Biochemist: A phenylalanine next to the target's C terminus lies against the framework of our nanobody. The target is a pyrin domain-containing protein from Percomorphaceae.

Its sequence is: LGSPDLVNILDDITDEEFKTFKWNLKNERFRDIEPIKVNQLSKAERCDAVDLMVQKYDMDGAVQVMESIFKKINRNDLACTSFNLFERLTFR

The starting nanobody is: QVQLVESGGGVVQPGRSLRLSCAASGSIDDIKATGWYRQAPGKQRELVASINSLRDTTNYADSVKGRFTISRDNSKNTMYLQMNSLKPEDTAVYYCYAYVLVLEDDDNYYTERYWGQGTQVTVSS

Modelled complex:
């Protein structure tokens, strides 16, 4: 369970959905942490976005942020996938 | 902060029933998933039953299917495990857990997992 798993989830969205995902990511308020800056995201590909999220929020935080954003872009199927991953990361 | 308190455990004869309760208190905005684990002496924890609100699904361990029913009362933030046709193999400490969404202000959020302290269920002649 790690960054490749998050990239695999992002591979299931279209480029237009990914653009909207990045727009939401710059506005995300998780655990009072300052959001990822626009200039870091503008050229980011899926793997870059995952690296930025893990760096900013740690692995378990990155997965929570993914769930939140997938709900906002009406991809509840991927929000569920993201929460299942969070359960696996925290359920030891 | 959230607290989970189990109740309803006890000693019963085989074939009888018990109902476990798990009451959640504290700063609760949403319970995203909840369920019961059990641990018998010398054994690893075993997931017994779970509810996932996001998927609107329930899951049961094969060993309890048809005998146990998990349910929740959202108005009371309480979860139940109805345990019917109890067997000696069901003897264990039963723990509830919950994944709780915590909202600190309009936009700040996180999800945390909480455990109860456990309640003993003993099924013996």
């Amino acid at each position: 369970l790690g960054s490749p798993d998050l990239v695999n989830i992002l591979d299931d969205i279209t480029d237009e959905e990914f653009k909207t995902f990045k727009w939401n990511l710059k506005n995300e308020r998780f655990r009072d942490i300052e959001p990822i800056k626009v200039n870091q995201l503008s050229k980011a590909e899926r793997c870059d976005a995952v690296d930025l999220m893990v760096q900013k929020y740690d692995m378990d935080g990155a997965v929570q942020v993914m769930e939140s954003i997938f709900k906002k872009i009406n991809r509840n199927d991927l929000a569920c996938t993201s929460f299942n991953l969070f359960e696996r990361l925290t359920f030891r | 902060q959230v607290q989970l308190v189990e109740s309803g455990g006890g000693v019963v004869q085989p074939g009888r029933s018990l109902r476990l309760s798990c009451a959640a208190s504290g700063s609760i905005d949403d319970i995203k998933a909840t369920g019961w684990y059990r641990q018998a002496p010398g054994k690893q924890r075993e997931l017994v039953a779970s509810i996932n609100s996001l998927r609107d699904t329930t899951n049961y361990a094969d060993s309890v299917k048809g005998r146990f029913t998990i349910s929740r009362d959202n108005s009371k933030n309480t979860m139940y495990l109805q345990m019917n046709s109890l067997k000696p193999e069901d003897t264990a400490v039963y723990y509830c857990y919950a994944y709780v969404l915590v909202l600190e202000d309009d936009d700040n959020y996180y999800t945390e997992r909480y455990w109860g302290q456990g309640t003993q269920v003993t099924v013996s002649s």

Structural biologist: Both the structures and the binding changes are computed, not measured. Numbering runs sequentially along each chain, and every edit is in the binder.

Biochemist: In the first round, is the binder weaker or stronger with Tyr99Ile?

Structural biologist: Stronger, by prediction, so this becomes the parent sequence. In CDR3, isoleucine keeps tyrosine's packing against target Phe83, Phe86 and Glu87, but gives up Phe91 and a hydrogen bond to Thr90. Binder Arg113 gains a salt bridge to target Asp60, so the smaller side chain may let the loop settle better.

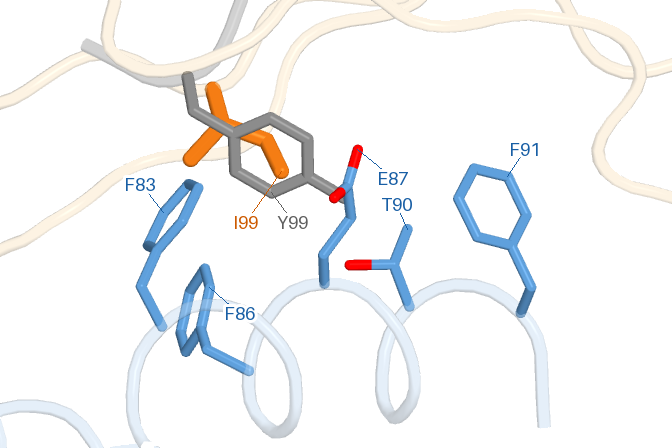
Tyr99Ile, with the old side chain gray, the new one orange, and target Phe83, Phe86, Glu87, Thr90 and Phe91 blue. These views use one predicted model apiece and draw its polar contacts as dashes; the discussion ignores those that don't recur across predictions.

Biochemist: Is binding impaired by Leu54Trp + Ile99Gly + Asp107Glu + Tyr109Leu?

Structural biologist: Yes, severely in the prediction, with no reliable pose. Glycine removes the side chain covering target Phe83 and Phe86, and leucine cannot make tyrosine's hydrogen bond to target Glu28. Either loss could contribute.

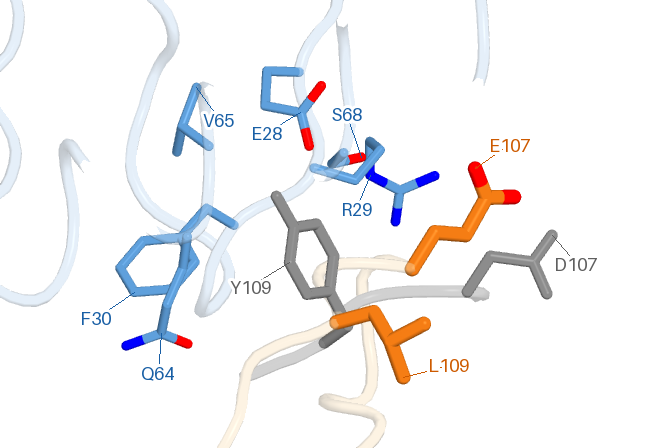
Tyr109Leu + Asp107Glu overlaid on the parent pose, near target Glu28, Arg29 and Phe30.

Biochemist: What does Arg113Tyr do to recognition of the target?

Structural biologist: Predicted recognition suffers greatly, and no convincing complex emerges. This CDR3 arginine pairs with target Asp60 and hydrogen-bonds to Thr90 and the Phe86 backbone. Tyrosine lacks the charge and multiple donors that probably sustain this network.

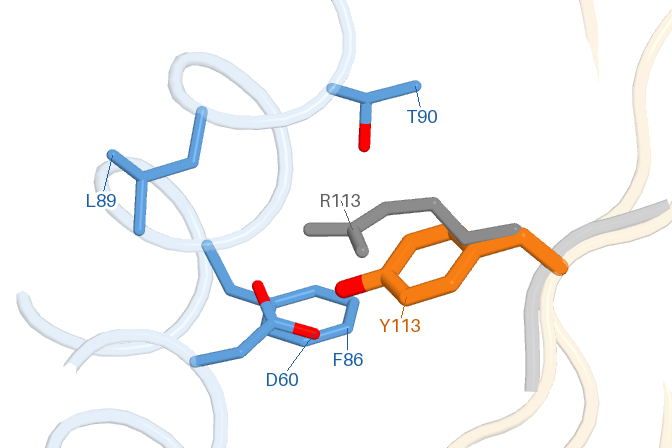
Arg113Tyr overlaid on the parent pose, near target Asp60, Phe86 and Thr90.

Biochemist: How does Thr34Met + Asp106Gly + Thr111Leu + Arg113Lys affect the bound state?

Structural biologist: The modelled bound state is greatly destabilised, its geometry uncertain. Lysine keeps the charge but may not bridge target Asp60, Phe86 and Thr90 as arginine does, though the accompanying edits prevent assigning blame.

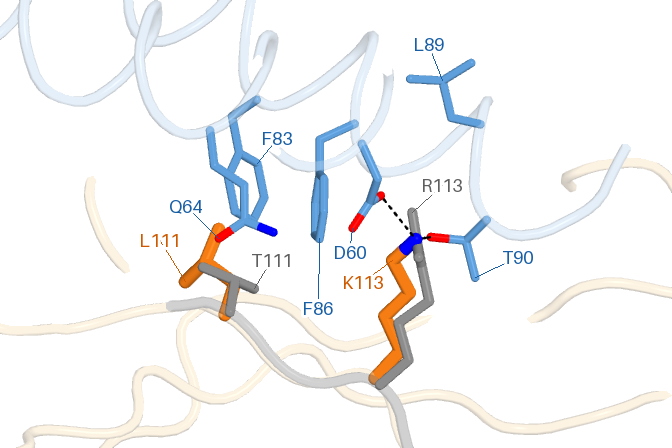
Arg113Lys + Thr111Leu, with target Asp60, Gln64, Phe86 and Thr90.

Biochemist: Would Lys32Arg + Ser50Thr + Asn108Ile lose grip on the target?

Structural biologist: Yes, its predicted grip loosens. Arginine preserves the CDR1 salt bridge to target Glu67, and threonine in CDR2 adds a hydrogen bond to target Glu87. Isoleucine, however, loses asparagine's hydrogen bonds to the target backbone at Arg31 and Asp32, a plausible cost.

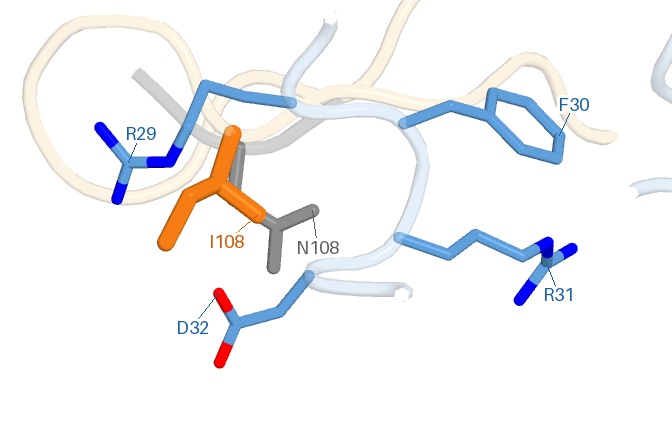
Asn108Ile beside target Arg29, Phe30, Arg31 and Asp32.

Biochemist: Weaker or stronger with Lys32Val + Tyr109Phe + Arg113Val?

Structural biologist: Far weaker, as computed, without a trustworthy pose. The edits remove the groups that bond to target Glu67, Glu28 and Asp60, respectively, and hydrophobic replacements probably suit those carboxylates poorly.

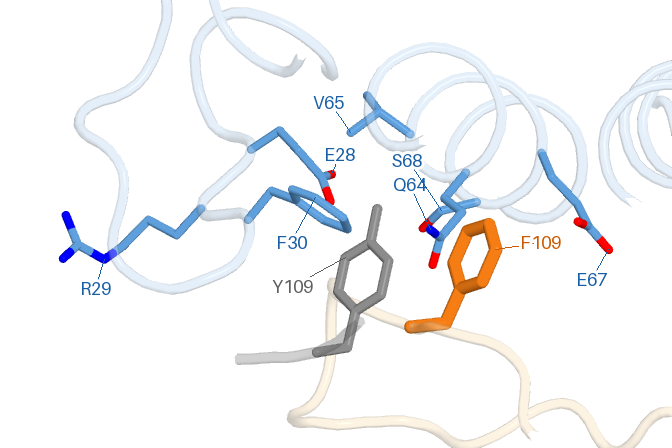
Tyr109Phe, with target Glu28, Arg29, Phe30 and Ser68.

Biochemist: Is binding impaired by Tyr97Trp?

Structural biologist: Yes, predicted binding is impaired. At the base of CDR3, tyrosine hydrogen-bonds to target Glu87 and rests against Phe91; tryptophan only grazes Phe91. Binder Arg113 also loses its salt bridge, suggesting that the larger ring displaces the loop.

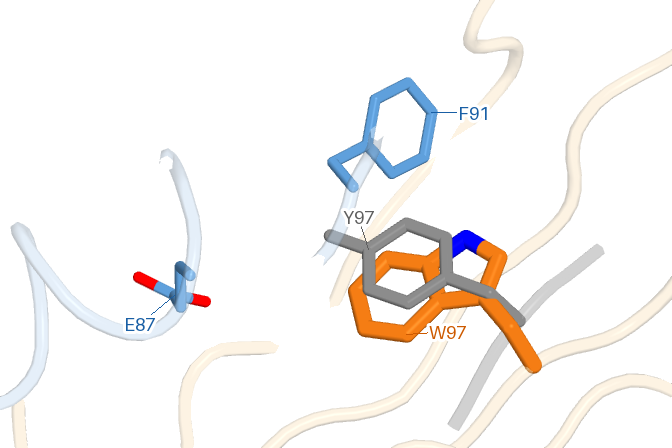
Tyr97Trp beside target Glu87 and Phe91.

Biochemist: How does recognition respond to Lys32Arg + Ser50Thr + Tyr97Leu + Thr111Leu?

Structural biologist: Predicted recognition improves, giving a new parent sequence. Binder Thr50 meets target Phe91, and binder Leu97 covers target Thr90 and Phe91. Binder Leu111 trades a side-chain hydrogen bond to target Gln64 for contact with Phe83, keeping its backbone bond, while binder Arg32 retains the salt bridge. Fuller coverage of the target's aromatic rings may explain the joint gain.

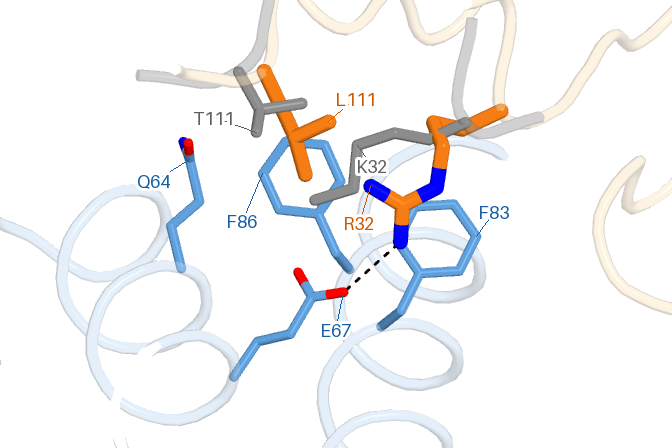
Thr111Leu + Lys32Arg, with target Gln64, Glu67, Phe83 and Phe86.

Biochemist: What is the impact of Arg32Lys + Thr34Met + Leu111Ile + Arg113Lys on the bound state?

Structural biologist: It is sharply destabilised in the model, with no dependable pose. Isoleucine branches closer to the backbone and may fit target Phe83 and Phe86 poorly, while lysine at binder position 113 offers fewer hydrogen-bond donors. Neither effect is isolated.

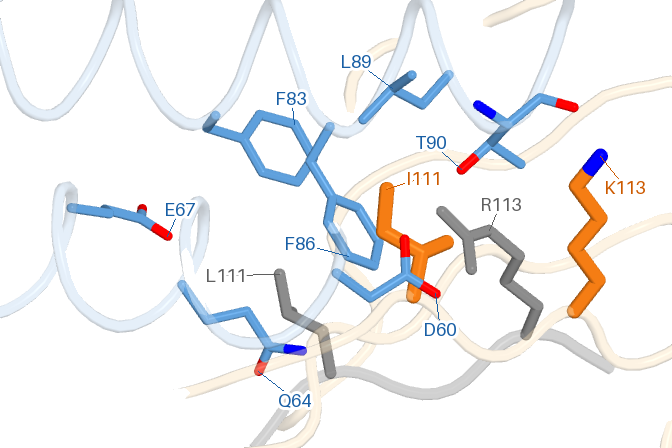
Leu111Ile + Arg113Lys overlaid on the parent pose, near target Asp60, Gln64, Phe83 and Phe86.

Biochemist: Would Arg55Glu + Glu104Arg + Tyr110His lose grip?

Structural biologist: No, its grip is predicted to tighten, and this becomes the parent sequence. In CDR2, Glu55 hydrogen-bonds to target Asn84, which arginine only brushes. Binder His110 keeps target Phe30 but releases Arg31, whose backbone now bonds to binder Asp106. Binder Arg104 makes no steady contact. The new hydrogen bonds may help, but the credit belongs to the set.

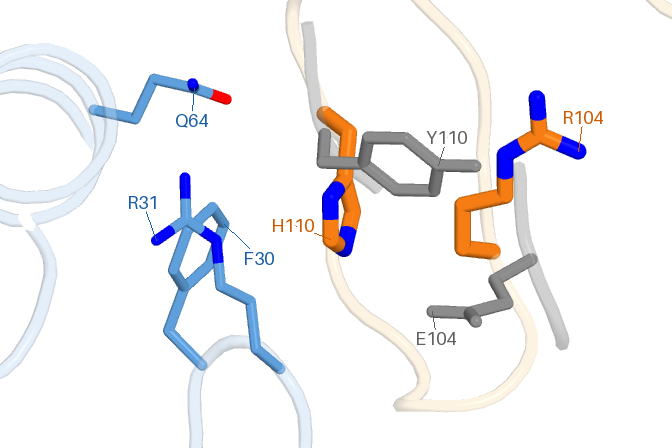
Tyr110His + Glu104Arg, with target Phe30, Arg31 and Gln64.

Biochemist: Weaker or stronger with Arg32Leu + Gly35Ser + Asn52Gln?

Structural biologist: Much weaker, by prediction, and the binder cannot be placed confidently. Leucine cannot pair with target Glu67, and the longer glutamine may misalign the CDR2 hydrogen bonds to target Asn84 and Glu87.

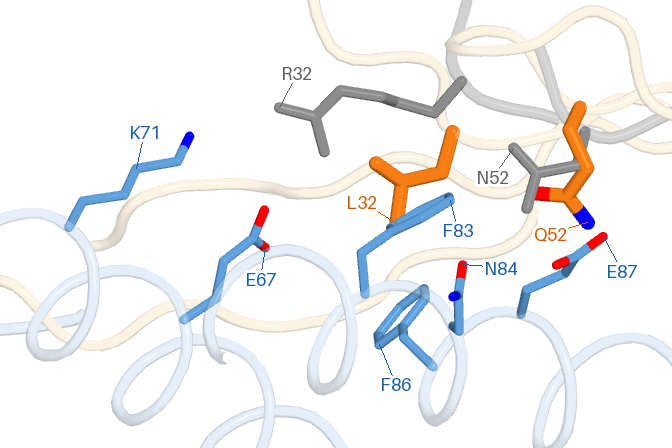
Asn52Gln + Arg32Leu overlaid on the parent pose, near target Glu67, Phe83, Asn84 and Glu87.

Biochemist: Is binding impaired by Arg32Lys + Leu97Tyr + His110Tyr + Arg113Ile?

Structural biologist: Yes, computed binding falls steeply, leaving no credible pose. Three edits restore residues from earlier parent sequences, so suspicion falls on isoleucine, which cannot form the salt bridge to target Asp60.

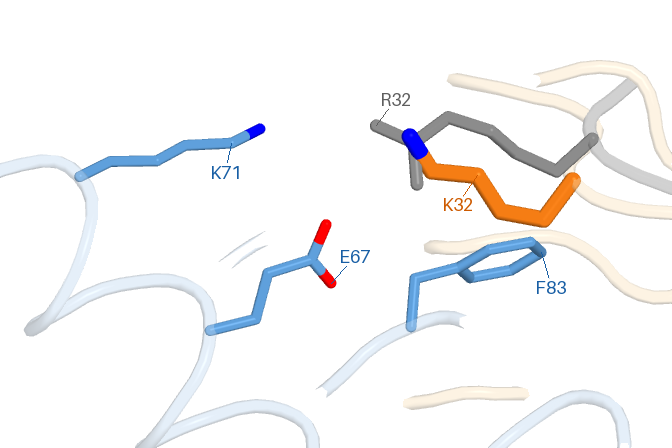
Arg32Lys overlaid on the parent pose, near target Glu67, Lys71 and Phe83.

Biochemist: What happens to recognition with Asn52Ala + Leu111Gly + Arg113Asn?

Structural biologist: Predicted recognition suffers badly, and the arrangement is unresolved. Shortening these side chains probably sacrifices hydrogen bonds to target Asn84 and Glu87, packing against Phe83 and Phe86, and the Asp60 salt bridge together.

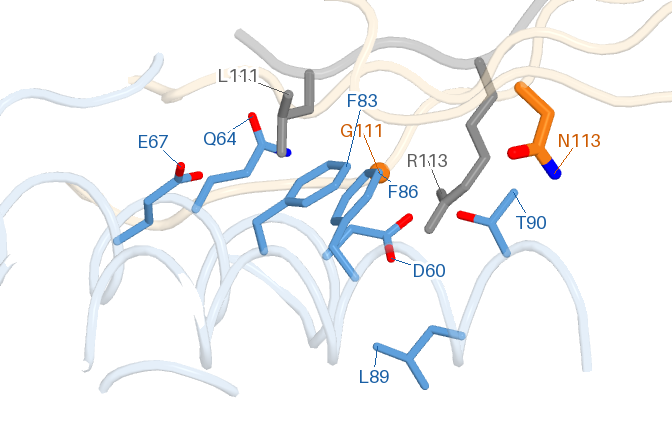
Arg113Asn + Leu111Gly overlaid on the parent pose, near target Asp60, Gln64, Phe83 and Phe86.

Biochemist: How would you characterise the bound state with Asn52Trp + Leu97Phe + Asn108Ser + Tyr109Glu?

Structural biologist: It is heavily destabilised in the prediction, and the pose changes. Binder Trp52 leaves target Asn84 and Glu87 for the surface around Val63 and Phe86. Binder Tyr109 barely reaches the target in the parent sequence, and its replacement lands near target Asp58, where like charges may repel.

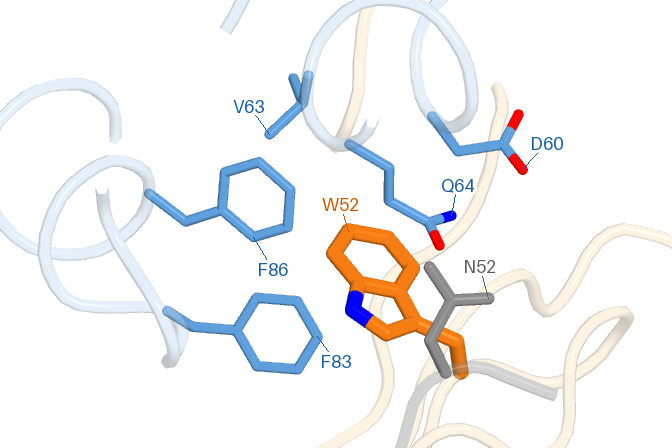
Asn52Trp, with the parent binder overlaid on the new pose, near target Val63, Gln64, Phe83 and Phe86.

Biochemist: Would Thr34Leu + Thr50Tyr + Glu55Thr lose grip?

Structural biologist: Yes, its modelled grip loosens greatly. Tyrosine lies against target Glu87 and Phe91, while leucine still only skims Phe91. Binder positions 52 and 55 both lose their hydrogen bonds to target Asn84, which may outweigh the added packing.

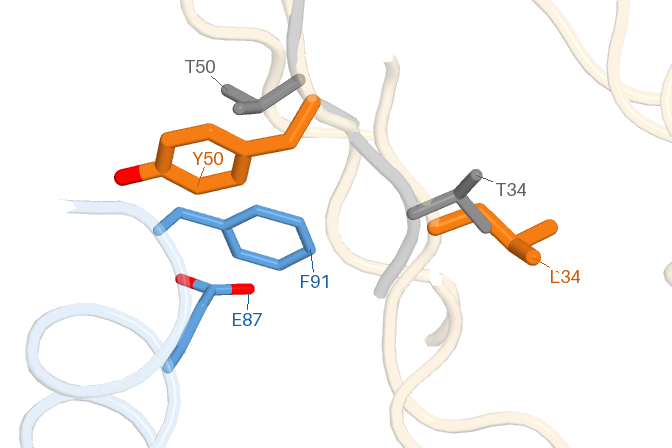
Thr50Tyr + Thr34Leu beside target Glu87 and Phe91.

Biochemist: Weaker or stronger with Asn52Arg?

Structural biologist: Far weaker, as predicted. Arginine keeps a hydrogen bond to target Asn84 and gains a salt bridge to Glu87. Yet binder Leu54 loses target Phe83, and binder Glu55 loses its bond to target Asn84. The long side chain seems to push its CDR2 neighbours away.

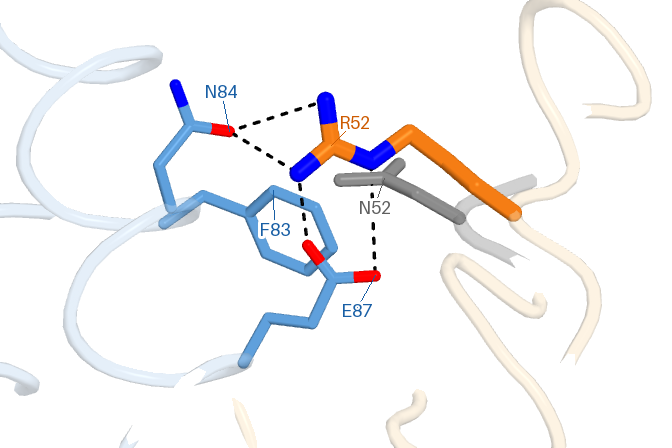
Asn52Arg beside target Phe83, Asn84 and Glu87.

Biochemist: Which design is best overall?

Structural biologist: The parent sequence from round ten, carrying Lys32Arg + Ser50Thr + Arg55Glu + Tyr97Leu + Tyr99Ile + Glu104Arg + Tyr110His + Thr111Leu. It has a confidently modelled interface and is predicted to bind far better than the start.

Its sequence is: QVQLVESGGGVVQPGRSLRLSCAASGSIDDIRATGWYRQAPGKQRELVATINSLEDTTNYADSVKGRFTISRDNSKNTMYLQMNSLKPEDTAVYYCLAIVLVLRDDDNYHLERYWGQGTQVTVSS

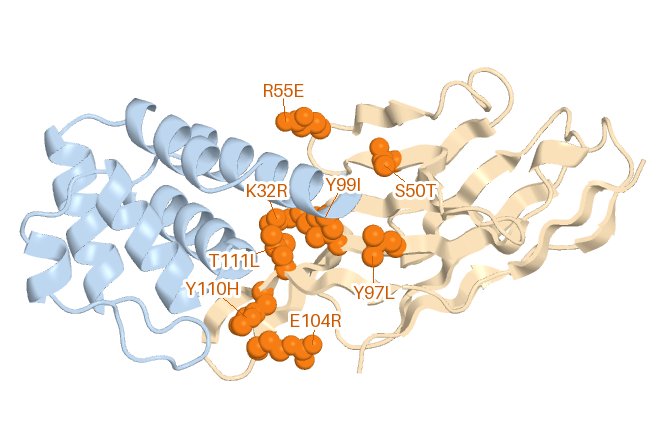
The final complex, target pale blue and binder pale orange, with side chains that differ from the start as orange spheres.

Biochemist: What does this target want from a binder?

Structural biologist: The predictions favour aliphatic side chains at binder positions 97, 99 and 111, with a small threonine at 50, covering target Phe83, Phe86, Thr90 and Phe91. Around that patch, they favour binder Arg113 facing target Asp60, a positive charge at binder position 32 facing target Glu67, and binder Asn52 and Glu55 bonding to target Asn84. Of the retained edits, only Tyr99Ile shows its benefit alone.

They argue against extra bulk at binder positions 52 and 97, even when it adds a salt bridge, and against replacing binder Arg113: every variant lacking it fares far worse, including those with lysine.